Designing an antibody against an Azospirillum tail tube protein

The target was a tail tube GTA-gp10-like protein from Azospirillum, or possibly one domain of it. Its site was largely helical, with a short strand and adjoining loops, and mixed hydrophobic surface with charged side chains.

Target sequence: MSNANPHRGEVALVLGGTSVALRPSYEAIVEWEERLGRGTTEILMRLGASAFRVAELAAIVGAAARAGGATMTDADAGRLIVADGQVEVIPVVAKLLKHALTGGKDPEPGEAGAAVTGESPSAA

Starting antibody Fv: VH: QVQLVESGGGLVKPGGSLRLSCAASGFTFSLSWMSWVRQAPGKGLEWVGRIKSKASGYTTDYAAPVKGRFTFSRDDSKNTLYLQMSSLKTEDTALYYCTTRGIDKDDRISTFSYWGQGTLVTVSS VL: DIQMTQSPSSLSASVGDRVTITCRASQSIDDILNWYQQKPGKAPKFLIYAAFFLVGGVPSRFRGSGSGTDFTLTISSLQPEDFATYYCQQFFEVPWTFGQGTKVEIK

Structure prediction before any mutation:
Amino acid sequence: MSNANPHRGEVALVLGGTSVALRPSYEAIVEWEERLGRGTTEILMRLGASAFRVAELAAIVGAAARAGGATMTDADAGRLIVADGQVEVIPVVAKLLKHALTGGKDPEPGEAGAAVTGESPSAA
Amino acid sequence: QVQLVESGGGLVKPGGSLRLSCAASGFTFSLSWMSWVRQAPGKGLEWVGRIKSKASGYTTDYAAPVKGRFTFSRDDSKNTLYLQMSSLKTEDTALYYCTTRGIDKDDRISTFSYWGQGTLVTVSS
Amino acid sequence: DIQMTQSPSSLSASVGDRVTITCRASQSIDDILNWYQQKPGKAPKFLIYAAFFLVGGVPSRFRGSGSGTDFTLTISSLQPEDFATYYCQQFFEVPWTFGQGTKVEIK
Repeated sequence: MSNANPHRGEVALVLGGTSVALRPSYEAIVEWEERLGRGTTEILMRLGASAFRVAELAAIVGAAARAGGATMTDADAGRLIVADGQVEVIPVVAKLLKHALTGGKDPEPGEAGAAVTGESPSAA
Repeated sequence: QVQLVESGGGLVKPGGSLRLSCAASGFTFSLSWMSWVRQAPGKGLEWVGRIKSKASGYTTDYAAPVKGRFTFSRDDSKNTLYLQMSSLKTEDTALYYCTTRGIDKDDRISTFSYWGQGTLVTVSS
Repeated sequence: DIQMTQSPSSLSASVGDRVTITCRASQSIDDILNWYQQKPGKAPKFLIYAAFFLVGGVPSRFRGSGSGTDFTLTISSLQPEDFATYYCQQFFEVPWTFGQGTKVEIK
């Protein structure tokens, strides 16, 4: 398992002491957009609004984990999410998607999180 | 709809024991992690601990002030979370909530945090 | 353990005021932070998860921001029902500690 590299926009998903690097590469973005049938901006906007299926989160995590160097299948990602990631998976995926949309830049202090997703669906 | 109902609170002397229950419904309890949070009268919220699901071997994590004195368990066949308290101290006096994020019956991970109404534990001579 | 420090401990404000509450973590927690509202005699009400997502049914006057160690909850125009105590909670690592709370009182 590799550590996330913030210079590549990677985020870590820590599951039971094991860190999985999630990379928002072009190939990962294409894959999860195809699997979910939605653009990354729309996926991010919907992440706060209601429950997401484990299979949907697994498709994003699986694609990003493979781009980060893991040999994880989407099914493995789903099992890990249910067992060890059910609390933090959505915040981690949100950060991954923000990095995908911002080209991997770390948020600036004091303004992070507001620029892309501050208007969650619950605001509507 | 998700429902969490705590019970078993009451008055107990220092050094005593008490068992709390949390009856759960409206989500897939057996897949969901469960937590206890407490609030002393007039004070803030304090995390007590967490018990994971069967898939993680029912592992537990406890806050330092209760470690060794409190034991979490769960019965997935009854959708019930338990808190066994022993060696109770006056500083354990609090309203005890059970909480969960829950995995619903459609295999969705909720962004919502569900709380019960709490059950009051008073530890007093 | 990760310490969560809220500021201020209490404040007085009038209806219509802009209110800002801050929460500081003793180490980076990325954006893995919740905000709660609690009124006397009630269970905490979930407001914001992951620093910035508004929970369904929460009015749009509430906004969360921040990442790393410094986080804010802003109420853009305070309403009578917003007088309550507000808590942040990190869930980056166990123990999932809360801030000490910020009481928002009517001026």

Residues were numbered sequentially along each chain, not by an antibody scheme. Every structure and outcome here was computed, and none was verified by experiment. Each mutant was made from, and compared with, the working design, meaning the best one so far.

1. Heavy R108Y was paired with light W96R. Heavy R108 lay along the target strand at A51, F52 and R53, despite sharing the charge of R53, and light W96 rested on target V87. The mutant was predicted to bind far worse. It had no reliable docked structure, so its contacts were unknown. Placing a charge against valine may have outweighed any relief of repulsion.

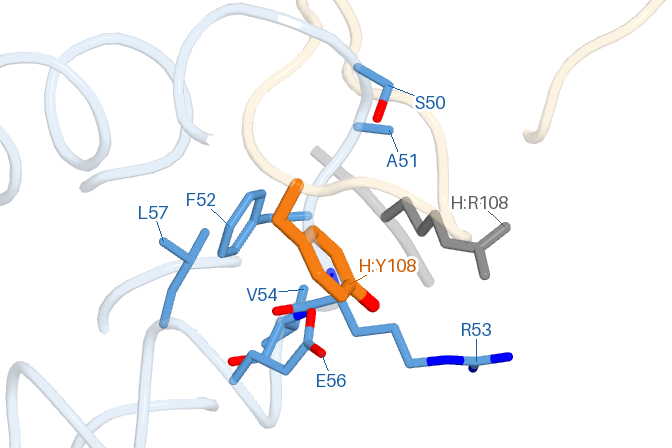
Heavy R108Y overlaid on the earlier pose near target A51, F52 and R53, with the old side chain gray, the new one orange and target residues blue. Only one of the repeated predictions is pictured each time, with dashes for its possible hydrogen bonds; a bond that most other predictions lack is treated as absent in the text.

2. Heavy R101K came with light Y49N/F52I. Heavy R101 grazed target V87. Light Y49, a framework residue, hydrogen-bonded to the backbone of target L47 and contacted G48, I90 and P91, while light F52 lay against target K98 and T117. Predicted affinity was much lower, and the complex was left uncertain. Asparagine was probably too short to replace the tyrosine, though any of the substitutions could have contributed.

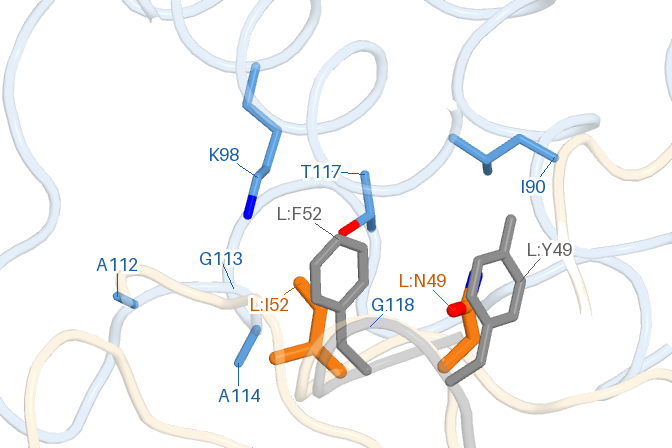
Light Y49N/F52I overlaid on the earlier pose near target I90, K98 and T117.

3. Light F52H/F91D replaced the ring beside target K98 and T117 and the ring covering target V87 and P91. This pair was predicted to bind much worse, with no dependable placement. A carboxylate is costly to bury against valine and proline, which made light D91 a plausible cause.

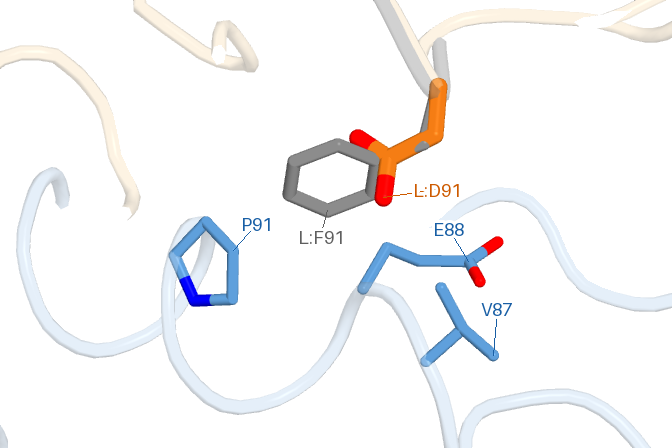
Light F91D overlaid on the earlier pose near target V87, E88 and P91.

4. Heavy D104Y accompanied light A50K/F91A. Heavy D104 had no lasting target contact, light A50 sat against target P91, and light F91 covered target V87 and P91. Predicted affinity fell sharply. No trustworthy structure emerged, but a long, charged lysine may have fitted poorly where alanine had met the helix.

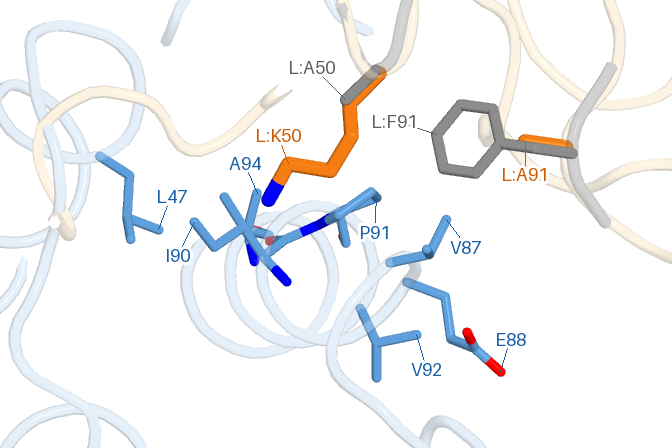
Light A50K/F91A overlaid on the earlier pose near target V87, I90 and P91.

5. Light D31H/Y49S/F52L altered the salt bridge from light D31 to target K98, the tyrosine bonded to target L47, and the ring beside target K98 and T117. The result was far lower predicted affinity and an unresolved binding mode. As in mutant 2, shortening light Y49 probably cost a hydrogen bond and packing, and here an acid was lost too.

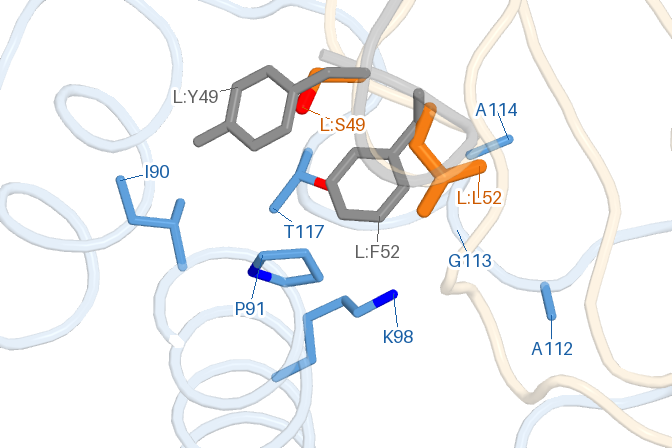
Light Y49S/F52L overlaid on the earlier pose near target I90, P91 and K98.

6. In heavy L31V/D104N, the leucine had touched target V82 and bonded to target Q86 through its backbone, while the aspartate had no steady partner. These conservative substitutions were predicted to bind far worse, and the antibody could not be placed reliably. The original contacts did not explain so large a loss.

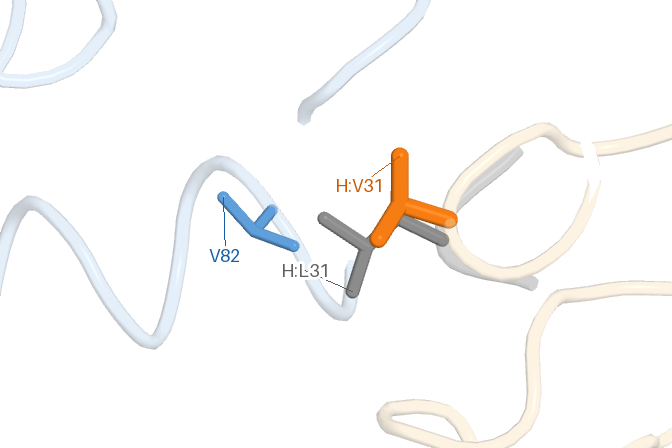
Heavy L31V overlaid on the earlier pose beside target V82.

7. Heavy R101S was combined with light V55F. The arginine only brushed target V87, and the valine made no consistent target contact. Predicted affinity was much lower, without a credible complex. Direct contacts offered little explanation; either residue might have supported the antibody's own loops.

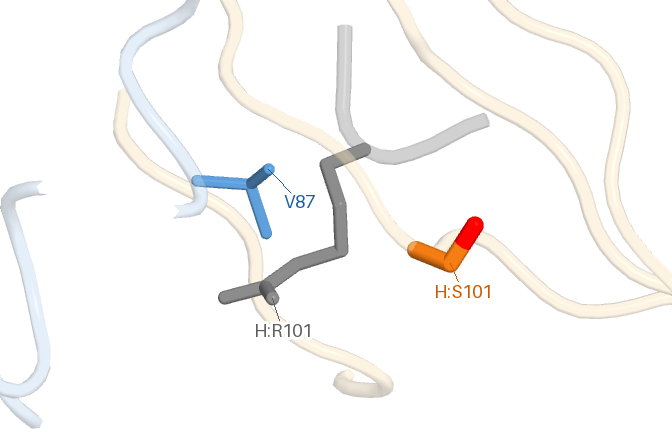
Heavy R101S beside target V87.

8. Heavy R108G/I109L/S110L rewrote part of CDR-H3. Heavy R108 lay along the target strand, and heavy S110 skimmed target A51. Heavy I109 paired its backbone with target F52 and nestled among target V54, L57, Q86 and I90. The mutant was predicted to bind far worse, and its position was uncertain. A flexible glycine and altered branching may have disturbed the loop's fit to the strand.

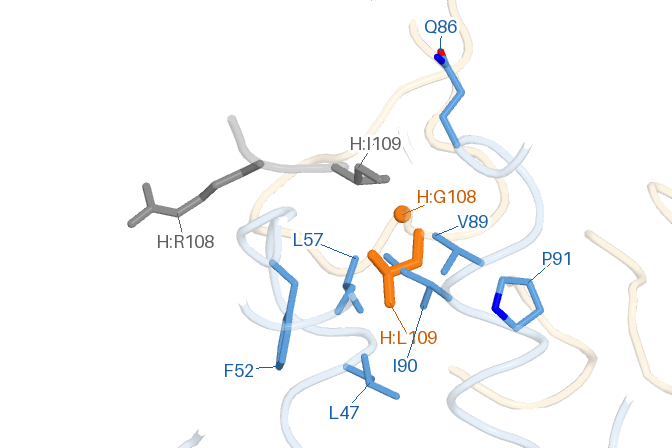
Heavy R108G/I109L overlaid on the earlier pose near target F52, L57, Q86 and I90.

9. Heavy D107Q came with light F52Y. The aspartate made a backbone-to-backbone hydrogen bond with target V54, and the phenylalanine contacted target K98 and T117. Predicted affinity was about the same, so the working design was retained. Heavy Q107 kept the bond, which needed no particular side chain. Light Y52 traded the earlier packing for a backbone bond with target E119, perhaps an even exchange.

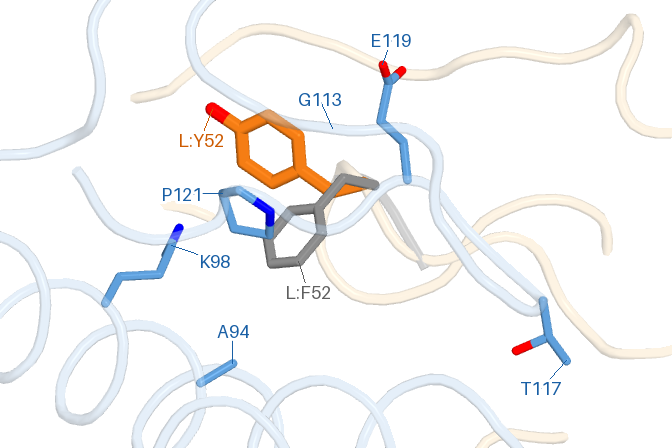
Light F52Y near target K98, T117 and E119.

10. Heavy S32A/D107G was joined by light I32L. Heavy S32 lightly touched target Q86, heavy D107 bonded to the backbone of target V54, and light I32 grazed target P91 and V92. This combination was predicted to bind much worse. The antibody shifted, yet heavy A32 still brushed Q86, heavy G107 kept the V54 bond, and light L32 settled against P91. These contacts did not account for the loss, although glycine may have loosened the loop.

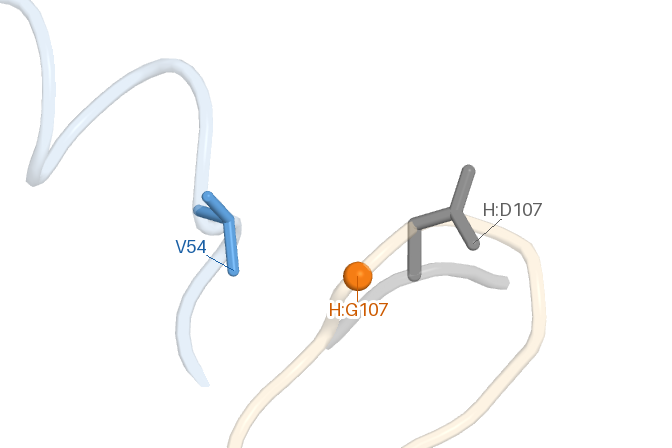
Heavy D107G beside target V54.

11. Heavy I109W and light I32W each replaced an isoleucine, the first lodged among target V54, L57, Q86 and I90, the second at the edge of target P91 and V92. Predicted affinity dropped steeply, and no convincing complex formed in the model. Tryptophan was probably too bulky for at least one position, most plausibly the enclosed heavy 109.

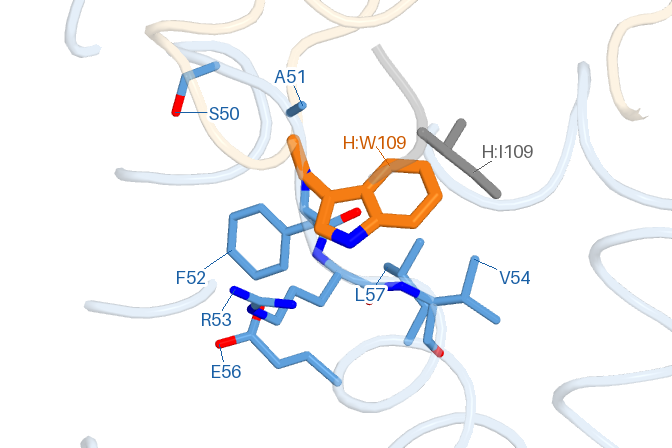
Heavy I109W overlaid on the earlier pose near target F52, V54 and L57.

12. Heavy L31Y was paired with light D31W. The leucine contacted target V82 and Q86, and the aspartate formed a salt bridge with target K98. The pair was predicted to bind far worse, with no well-defined docking. As in mutant 5, removing an acid near the target's lysines may have hurt, as may the added bulk.

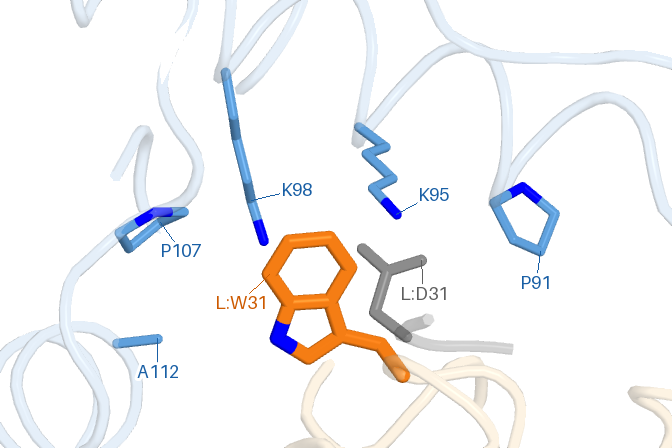
Light D31W near target P91, K95 and K98.

13. Light F52D/L54G/F91N changed the ring beside target K98 and T117, a leucine grazing target G48 and S120, and the ring over target V87 and P91. The mutant was predicted to bind better and became the working design. Light D52 formed a salt bridge with K98, light G54 brushed G48 and V116, and light N91 touched V87 but no longer P91. The antibody shifted, bringing light F53 against target L44 and K98. The new charge pair was an attractive explanation, but no mutant isolated it.

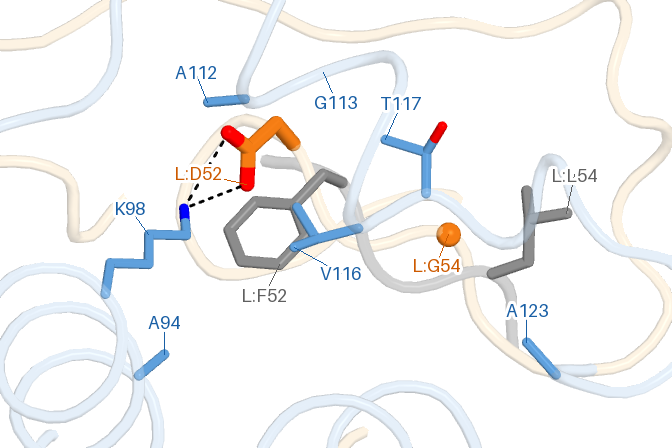
Light F52D/L54G near target A94, K98, V116 and T117.

14. Heavy L31H and light G56R were added to that design. Heavy L31 by then had only its backbone bond to target Q86, and light G56 grazed target A49. Predicted affinity was higher, and both substitutions were kept. Heavy H31 preserved the bond, while light R56 just reached target S50. Such similar contacts left the gain unexplained.

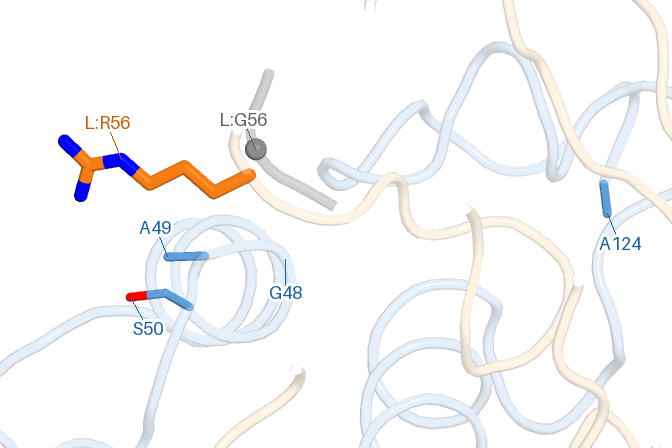
Light G56R near target G48, A49 and S50.

Mutant 14 was the best overall, carrying heavy L31H and light F52D/L54G/G56R/F91N. It was predicted to bind better than the starting antibody, with a confidently modelled interface.

Final design: VH: QVQLVESGGGLVKPGGSLRLSCAASGFTFSHSWMSWVRQAPGKGLEWVGRIKSKASGYTTDYAAPVKGRFTFSRDDSKNTLYLQMSSLKTEDTALYYCTTRGIDKDDRISTFSYWGQGTLVTVSS VL: DIQMTQSPSSLSASVGDRVTITCRASQSIDDILNWYQQKPGKAPKFLIYAADFGVRGVPSRFRGSGSGTDFTLTISSLQPEDFATYYCQQNFEVPWTFGQGTKVEIK

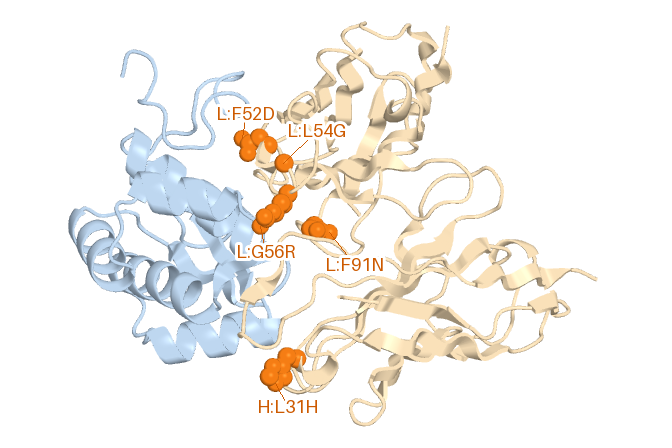
The final complex, with the target pale blue, the antibody pale orange and side chains differing from the start as orange spheres.

Because substitutions always came in groups, the lessons for single positions remained inferences. The predictions favored a CDR-H3 whose backbone, from heavy 106 to 109, bonded to target F52, R53 and V54, with heavy R108 along the strand and isoleucine at heavy 109 against target V54 and I90. Heavy W33 supplied a broad aromatic surface across target A83 to V87, and heavy K52 matched target D84, though neither was varied.

On the light chain, the predictions favored aromatics at Y49 and F53 beside target L47 and at W96 beside target V87, a small A50 against target P91, and acids at 30 and 52 facing target K95 and K98. Light 91 accepted a neutral amide, so it did not need a ring. The changes to avoid, on this evidence, were new charges against target V87 and P91, shortening light Y49, replacing light D31 with a ring, glycine at heavy 107 or 108, and extra bulk at heavy 109.